User: The target is a PPC domain-containing protein from Clostridium perfringens.

Target sequence: MEIIECLYSIDIQNPSDLNIVVENLDNIKMNWLLYSADDLSNYVDYANVGGNKLSNTCKLNPGKYYLCVYQFENSGTGNYTVNLQNK

Starting binder: NPPVEATSPSMGIKVEALSLNGAPVRARIEADPVRGTITITGPVDLSLTEDEIREALKRAKPREKAAAQ

The two are predicted to dock like this:
């Protein structure tokens, strides 16, 4: 467990309806969690259902957030994409 | 290893891959001004629990703010 490349900071300047789509390219069991930097004890949004695309539209106030993309059940190695788009 | 990041002025969003312990970042982050999107491509090769994620976030977040404490 040497590399933490599942973690991204997101700085939001304006109130946003941010669509987050994580696509699993290699059939890995994956989830994502979104945290506000103001409170790391509670995620503000997530997606963990469906097939190879994990999508949610998140209503975000300006501020700093952390997106964590991770696999569960030790299901393998591979690649994913994240697409971020204002709706 | 420079940080991997993208800024989209039209979205009003900046995204940056975080590195712990100075490890190289293998993710790529690209803004697409035609589509108005930001795309991240990255590998995954470990499984985390929610508690491990929360602990990693604490370590990634306070590098600059830990110096202030």
């Amino acid at each position: 467990m040497e590399i933490i490349e599942c973690l991204y900071s997101i700085d939001i300047q304006n109130p946003s309806d941010l669509n987050i789509v994580v696509e699993n390219l290699d059939n890995i069991k994956m989830n994502w969690l979104l945290y506000s930097a103001d409170d790391l004890s509670n995620y503000v949004d997530y997606a963990n259902v469906g097939g190879n695309k994990l999508s949610n539209t998140c209503k975000l106030n300006p501020g700093k957030y952390y997106l964590c993309v991770y696999q569960f059940e030790n299901s393998g190695t591979g690649n994913y994409t994240v697409n971020l788009q204002n709706k | 290893n420079p940080p991997v990041e993208a800024t989209s002025p039209s979205m009003g969003i900046k995204v940056e891959a975080l590195s712990l312990n100075g490890a190289p970042v293998r993710a790529r982050i690209e803004a697409d001004p035609v589509r108005g999107t930001i795309t991240i491509t990255g590998p995954v090769d470990l499984s985390l629990t929610e508690d491990e994620i929360r602990e990693a976030l604490k370590r990634a977040k306070p590098r600059e703010k830990a110096a202030a404490q």

Advisor: Every structure and outcome here is a computed prediction, with no measurement behind it.

User: The first round is S47→P. This binder loop serine rests against target Q71, F72 and N74. What happens?

Advisor: Predicted affinity is about the same, so the starting design remains the parent, the best so far on which each round builds. Proline still meets target Q71 and N74, and exchanges F72 for E73.

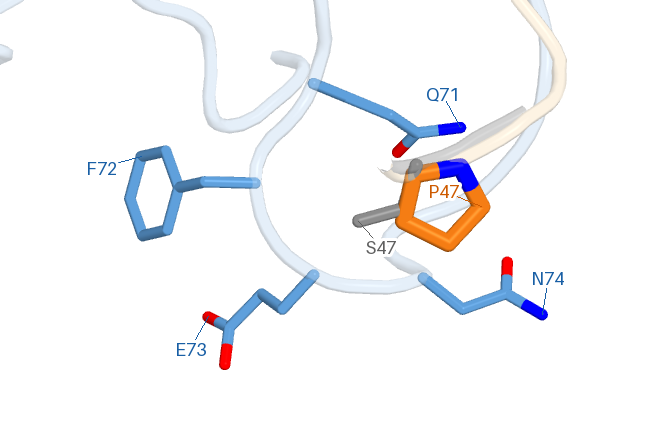
S47→P beside target Q71, F72, E73 and N74, with the old side chain gray, the new one orange and target residues blue. Only one of the repeated predictions is pictured each time, with dashes for its possible hydrogen bonds; the discussion ignores those that don't recur across predictions.

User: What about G42→W + S47→D + K58→W? Binder strand residue G42 shares a backbone hydrogen bond with target Y80, S47 lies by target Q71, F72 and N74, and helix residue K58 grazes target L40.

Advisor: Predicted binding is much weaker, and the parent stays. W42 keeps the backbone bond and presses against target C6 and Y80, but D47 and W58 make no lasting contact. Binder M11, I13 and R26 also lose packing. Extra bulk may shift the paired strands, though no single substitution can be blamed.

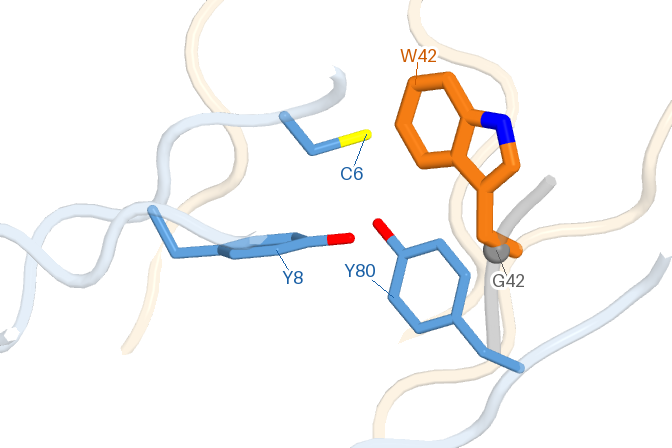
G42→W with target C6, Y8 and Y80.

User: Next is M11→Y + G12→Q + G42→I. Binder loop residue M11 lies along target L84, Q85 and N86, while the glycines pair with the backbone of target Q13 and Y80, respectively.

Advisor: The calculation strongly disfavors this set, and it is dropped. No reliable bound arrangement emerges, so there are no new contacts to interpret. The strand glycines may have little room for larger residues.

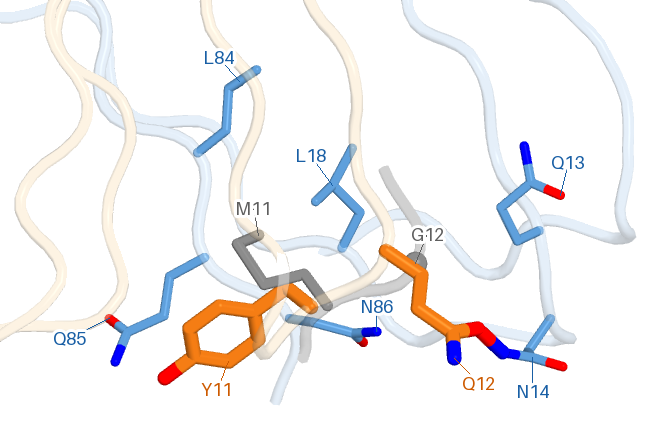
M11→Y + G12→Q near target Q13, N14, L84, Q85 and N86.

User: And R35→K, where the binder's loop arginine only brushes target Q85?

Advisor: The modelled interaction is essentially unchanged, and the parent stands. Lysine keeps both the charge and the marginal contact.

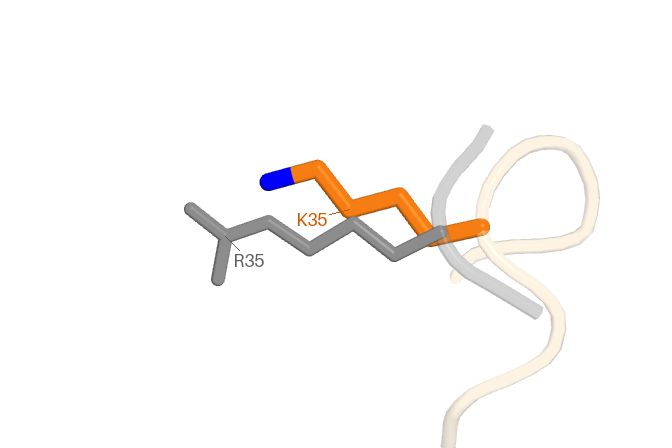
R35→K, with no target residue near enough to draw.

User: What does A17→R do? This binder strand alanine sits against target Y8.

Advisor: Predicted affinity decreases, so alanine stays. Arginine still meets target Y8, but binder R26 loses its packing with target E5, as does binder K61 with target Y66. A long, charged side chain may be hard to fit beside the ring without disturbing other contacts.

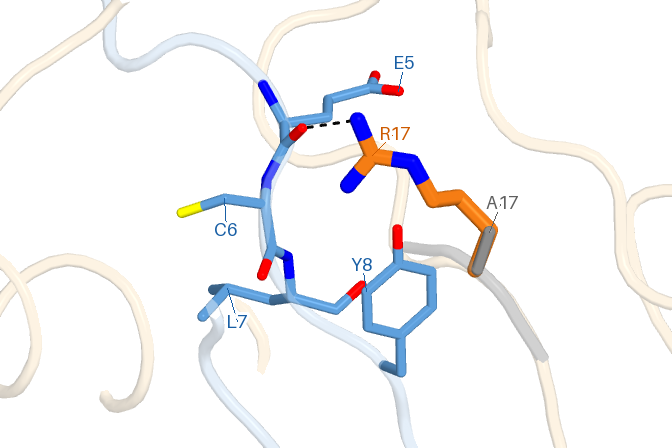
A17→R with target E5, C6, L7 and Y8.

User: Now E16→R + A27→I + K58→R. Binder E16 pairs with the backbone of target S9. Loop residue A27 touches target Y8 and hydrogen-bonds through its backbone to target E5, while K58 skims target L40.

Advisor: Predicted binding is stronger, and this becomes the parent. R16 keeps the backbone pairing despite sitting near the like charge of target K64. I27 loses its hydrogen bond but lies against target E5 and Y8, and R58 stays marginal. Binder E64 gains a salt bridge to target K64, and binder I53 and K61 reach target L33 and L40, while binder R26 lets go of target E5. Isoleucine's larger nonpolar surface may help, but the round does not separate the substitutions.

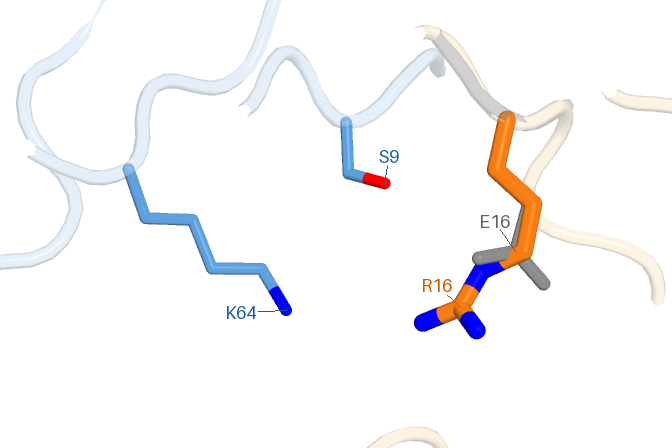
E16→R with target S9 and K64.

User: How about T39→V? This binder strand threonine hydrogen-bonds to target N83.

Advisor: Predicted affinity hardly moves, and the parent keeps threonine. Valine has a similar shape without the hydroxyl, and only grazes target V82 and N83. Some distant contacts also go, including binder L48's backbone bond to target Q71. The threonine's hydrogen bond appears dispensable.

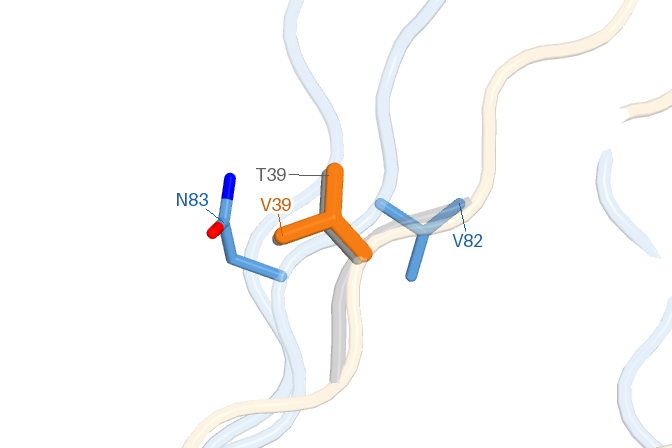
T39→V with target V82 and N83.

User: Consider L18→F + I27→Y + I40→F. Binder loop residue L18 touches target L7, Y8, S9 and Y66, I27 meets target E5 and Y8, and strand residue I40 meets target Y8 and V82.

Advisor: The modelled interaction gets much weaker, so none is kept. Backbone bonds to target L7 and V82 survive. F18 loses target Y8 and S9, Y27 trades target E5 for C6, and F40 adds target L67 and L84. Binder I29, I38 and V44 lose packing, although other residues gain some. The added rings plausibly crowd the area around target Y8.

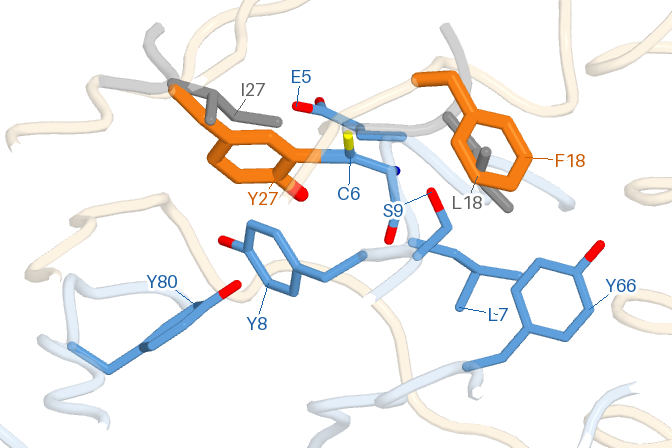
L18→F + I27→Y around target E5, C6, L7, Y8 and Y66.

User: What of G12→L + A17→F + L57→Y? Binder G12 pairs with target Q13, A17 touches target Y8, and helix residue L57 nestles among target L7, Y35 and Y66.

Advisor: Predicted affinity decreases sharply, leaving the parent in place. L12 adds packing with target Q13 and N14, F17 adds target E5, and Y57 exchanges target Y35 for L40. Binder M11 loses its backbone bond to target N86, and binder I27 loses target E5. The larger side chains may make their new contacts at the cost of the overall fit.

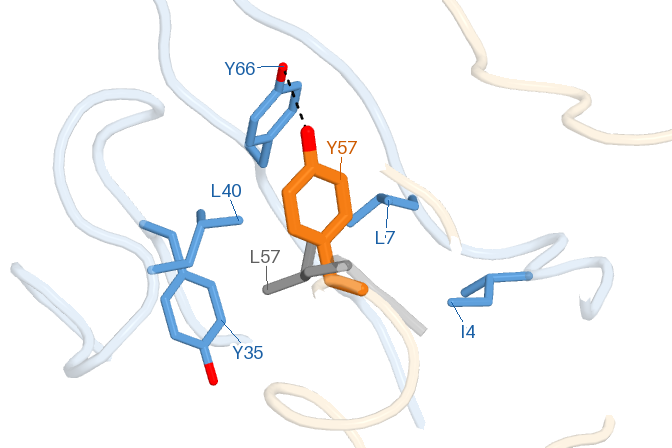
L57→Y among target I4, L7, Y35, L40 and Y66.

User: S47→P comes up again on the current parent, where the serine touches target Q71, E73 and N74. How does it fare?

Advisor: Here it is favored by the calculation and joins the parent. Proline touches the same residues. Binder D45 gains a backbone hydrogen bond to target Q71 and binder R26 regains its salt bridge with target E5, while binder V44 loses target Y80. Proline restricts the backbone and may steady the loop, but since it makes little difference on the starting design, the benefit seems to depend on the surrounding sequence.

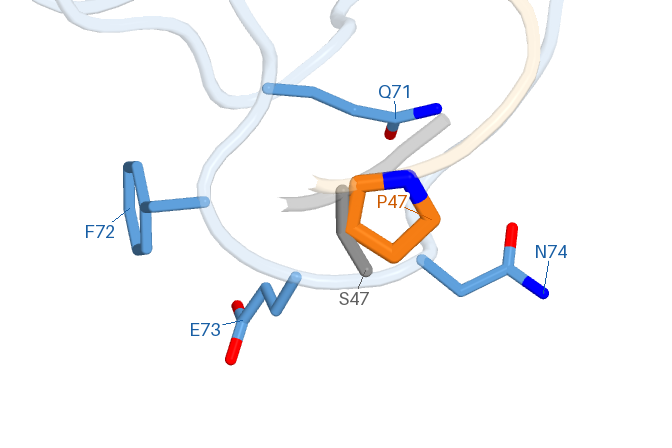
S47→P with target Q71, F72, E73 and N74.

User: Next, R16→S + R26→Q + I40→P. Binder R16 pairs with target S9 near target K64, and loop residue R26 has that salt bridge. I40 touches target Y8 and bonds to the backbone of target V82.

Advisor: Predicted binding is far weaker, and the set is discarded. The calculation finds no dependable placement for the binder. Proline lacks the amide hydrogen used in strand pairing, which makes P40 a suspect, though removing the arginines could contribute.

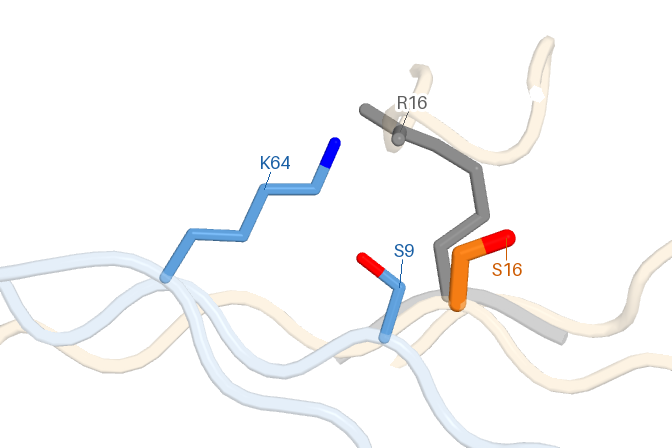
R16→S with target S9 and K64.

User: And S10→E, at a binder loop position with no stable target contact?

Advisor: The calculation has no real preference, so serine stays. Glutamate does not engage the target either, although binder K61 picks up target Y66.

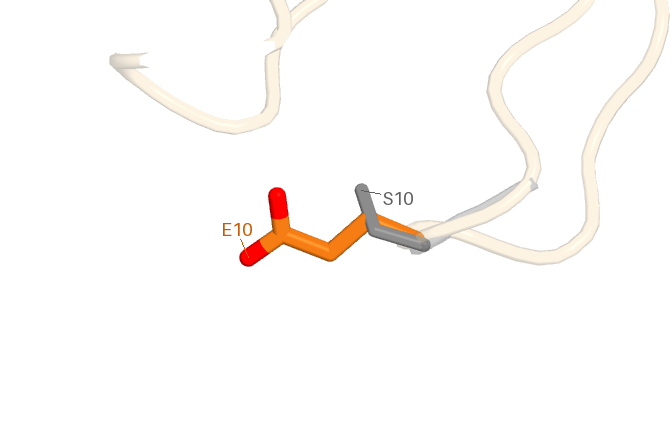
S10→E, with no target residue within drawing range.

User: What follows from R16→M + I53→F + A56→L? Binder R16 pairs with target S9. On the helix, I53 rests on target C68 and Y70, and A56 on target I4.

Advisor: The modelled interaction gets weaker, and the parent is retained. M16 keeps the pairing and L56 still meets target I4, but F53 loses target C68. Binder D45 and P47 lose contacts with target Q71, and binder L18 with target Y8. A bulkier helix face may displace the adjoining loop, outweighing any relief of repulsion near target K64.

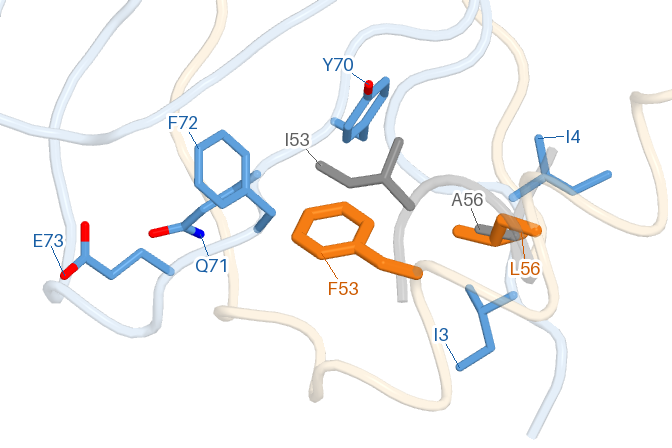
I53→F + A56→L near target I3, I4, Y70 and Q71, with the old binder laid onto the new pose.

User: What about R63→L? This binder helix arginine has no persistent partner on the target.

Advisor: Predicted binding stays level, and the substitution is not adopted. Leucine finds no partner either. Nearby, binder A60 and K61 gain packing around target Y66, while binder L18 loses target Y8.

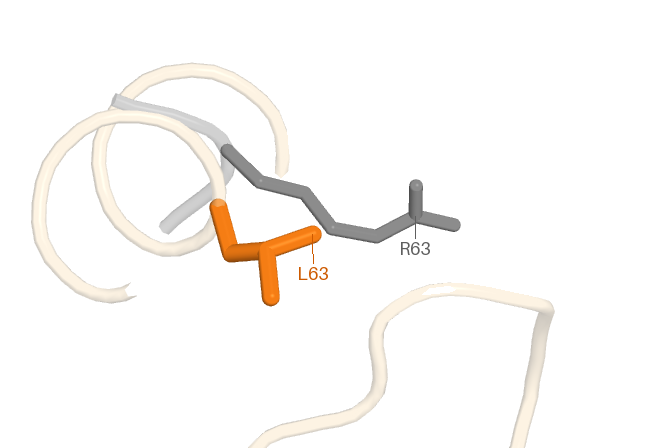
R63→L, with no target residue close enough to show.

User: And P62→E, also in the binder helix and without a stable target contact?

Advisor: Predicted affinity increases, and E62 is carried forward. Glutamate makes no steady contact itself, while binder K61 gains packing with target Y66. That gain also appears in neutral rounds, so the contacts do not explain the result. Removing a proline may let the helix form more regularly.

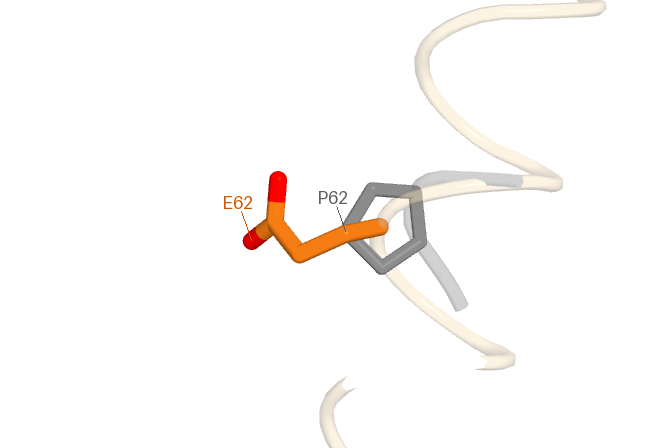
P62→E, with no target residue near enough to appear.

User: How does L57→K fare? The binder leucine sits among target L7, Y35 and Y66.

Advisor: It is heavily disfavored by the calculation, so leucine remains. Lysine touches and hydrogen-bonds to target Y35 and L40, the latter at its backbone, but loses target L7 and Y66. Binder K61 also loses target Y66, and binder L48 its backbone bond to target Q71. The new bonds probably cannot repay the cost of putting a charge in a largely nonpolar patch.

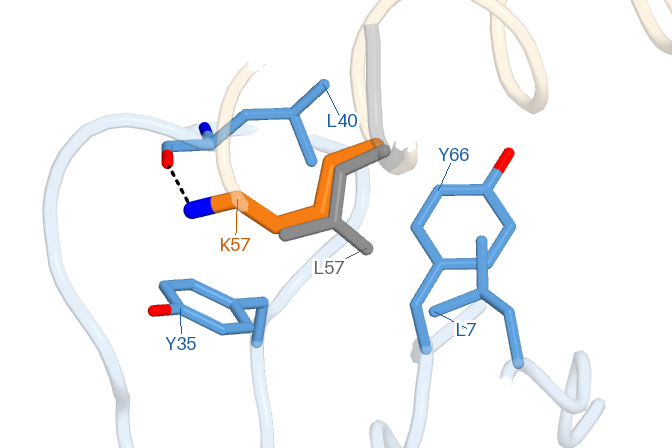
L57→K with target L7, Y35, L40 and Y66.

User: Now M11→N. The binder methionine lies along target L84, Q85 and N86, with a backbone hydrogen bond to that asparagine.

Advisor: Little changes in predicted affinity, and the parent stays. N11 keeps its bond and packing with target N86 but loses the other neighbors. Binder V15 now reaches target L84, which may compensate.

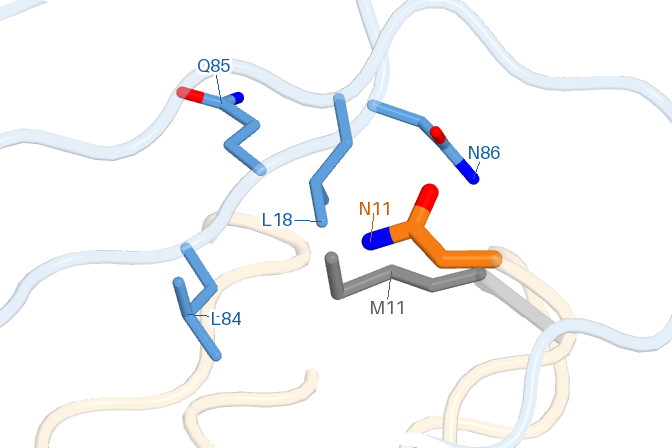
M11→N with target L18, L84, Q85 and N86.

User: What about I13→A, where the binder's strand isoleucine touches target L18?

Advisor: The modelled interaction is about as strong as before, and isoleucine is retained. Alanine only brushes target D11 and I12, while binder V15 and N21 gain target L84 and M1. The contact with target L18 seems to matter little.

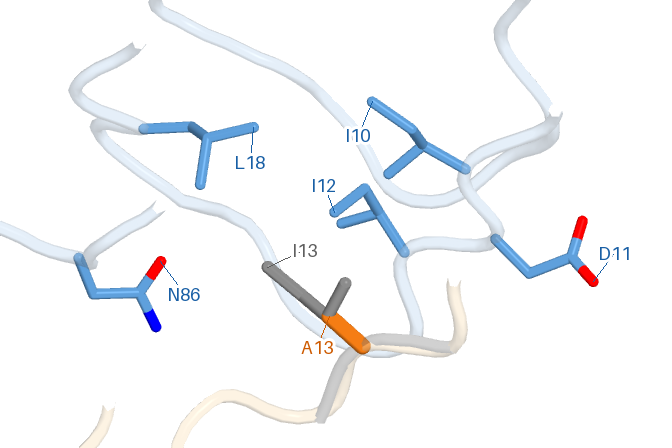
I13→A with target I10, D11, I12 and L18.

User: Which design is best overall, and what does this target want from a binder?

Advisor: The best carries E16→R + A27→I + S47→P + K58→R + P62→E. Its predicted binding is far stronger than the starting design's, and its interface is confidently modelled.

Final binder: NPPVEATSPSMGIKVRALSLNGAPVRIRIEADPVRGTITITGPVDLPLTEDEIREALRRAKEREKAAAQ

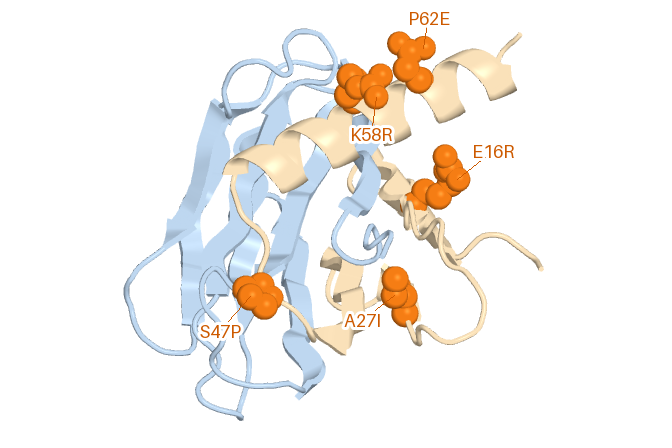
The final complex, with the target pale blue, the binder pale orange and side chains that differ from the start as orange spheres.

The predictions favor a binder that pairs its backbone with the target's strand edges. Binder G12, K14, R16 and L18 pair with target Q13, D11, S9 and L7, while binder I38, I40, G42 and V44 pair with target L84, V82, Y80 and G78.

Around that framework, they favor small or aliphatic side chains against the target's aromatic rings. Binder A17, L18, I27 and I40 surround target Y8, binder I53 meets target Y35, C68 and Y70, and binder L57 sits among target L7, Y35 and Y66. Single substitutions support alanine over arginine at binder position 17 and leucine over lysine at 57. In the improved binder, proline is favored at loop position 47 and glutamate over proline at helix position 62. Binder positions 10, 11, 13, 35, 39 and 63 tolerate the substitutions tried.

The predictions argue against a positive charge at binder position 17 or 57. They also disfavor combinations that enlarge the strand glycines, add rings around target Y8, bulk up the helix face or put proline in a pairing strand, although the individual causes within those sets remain uncertain.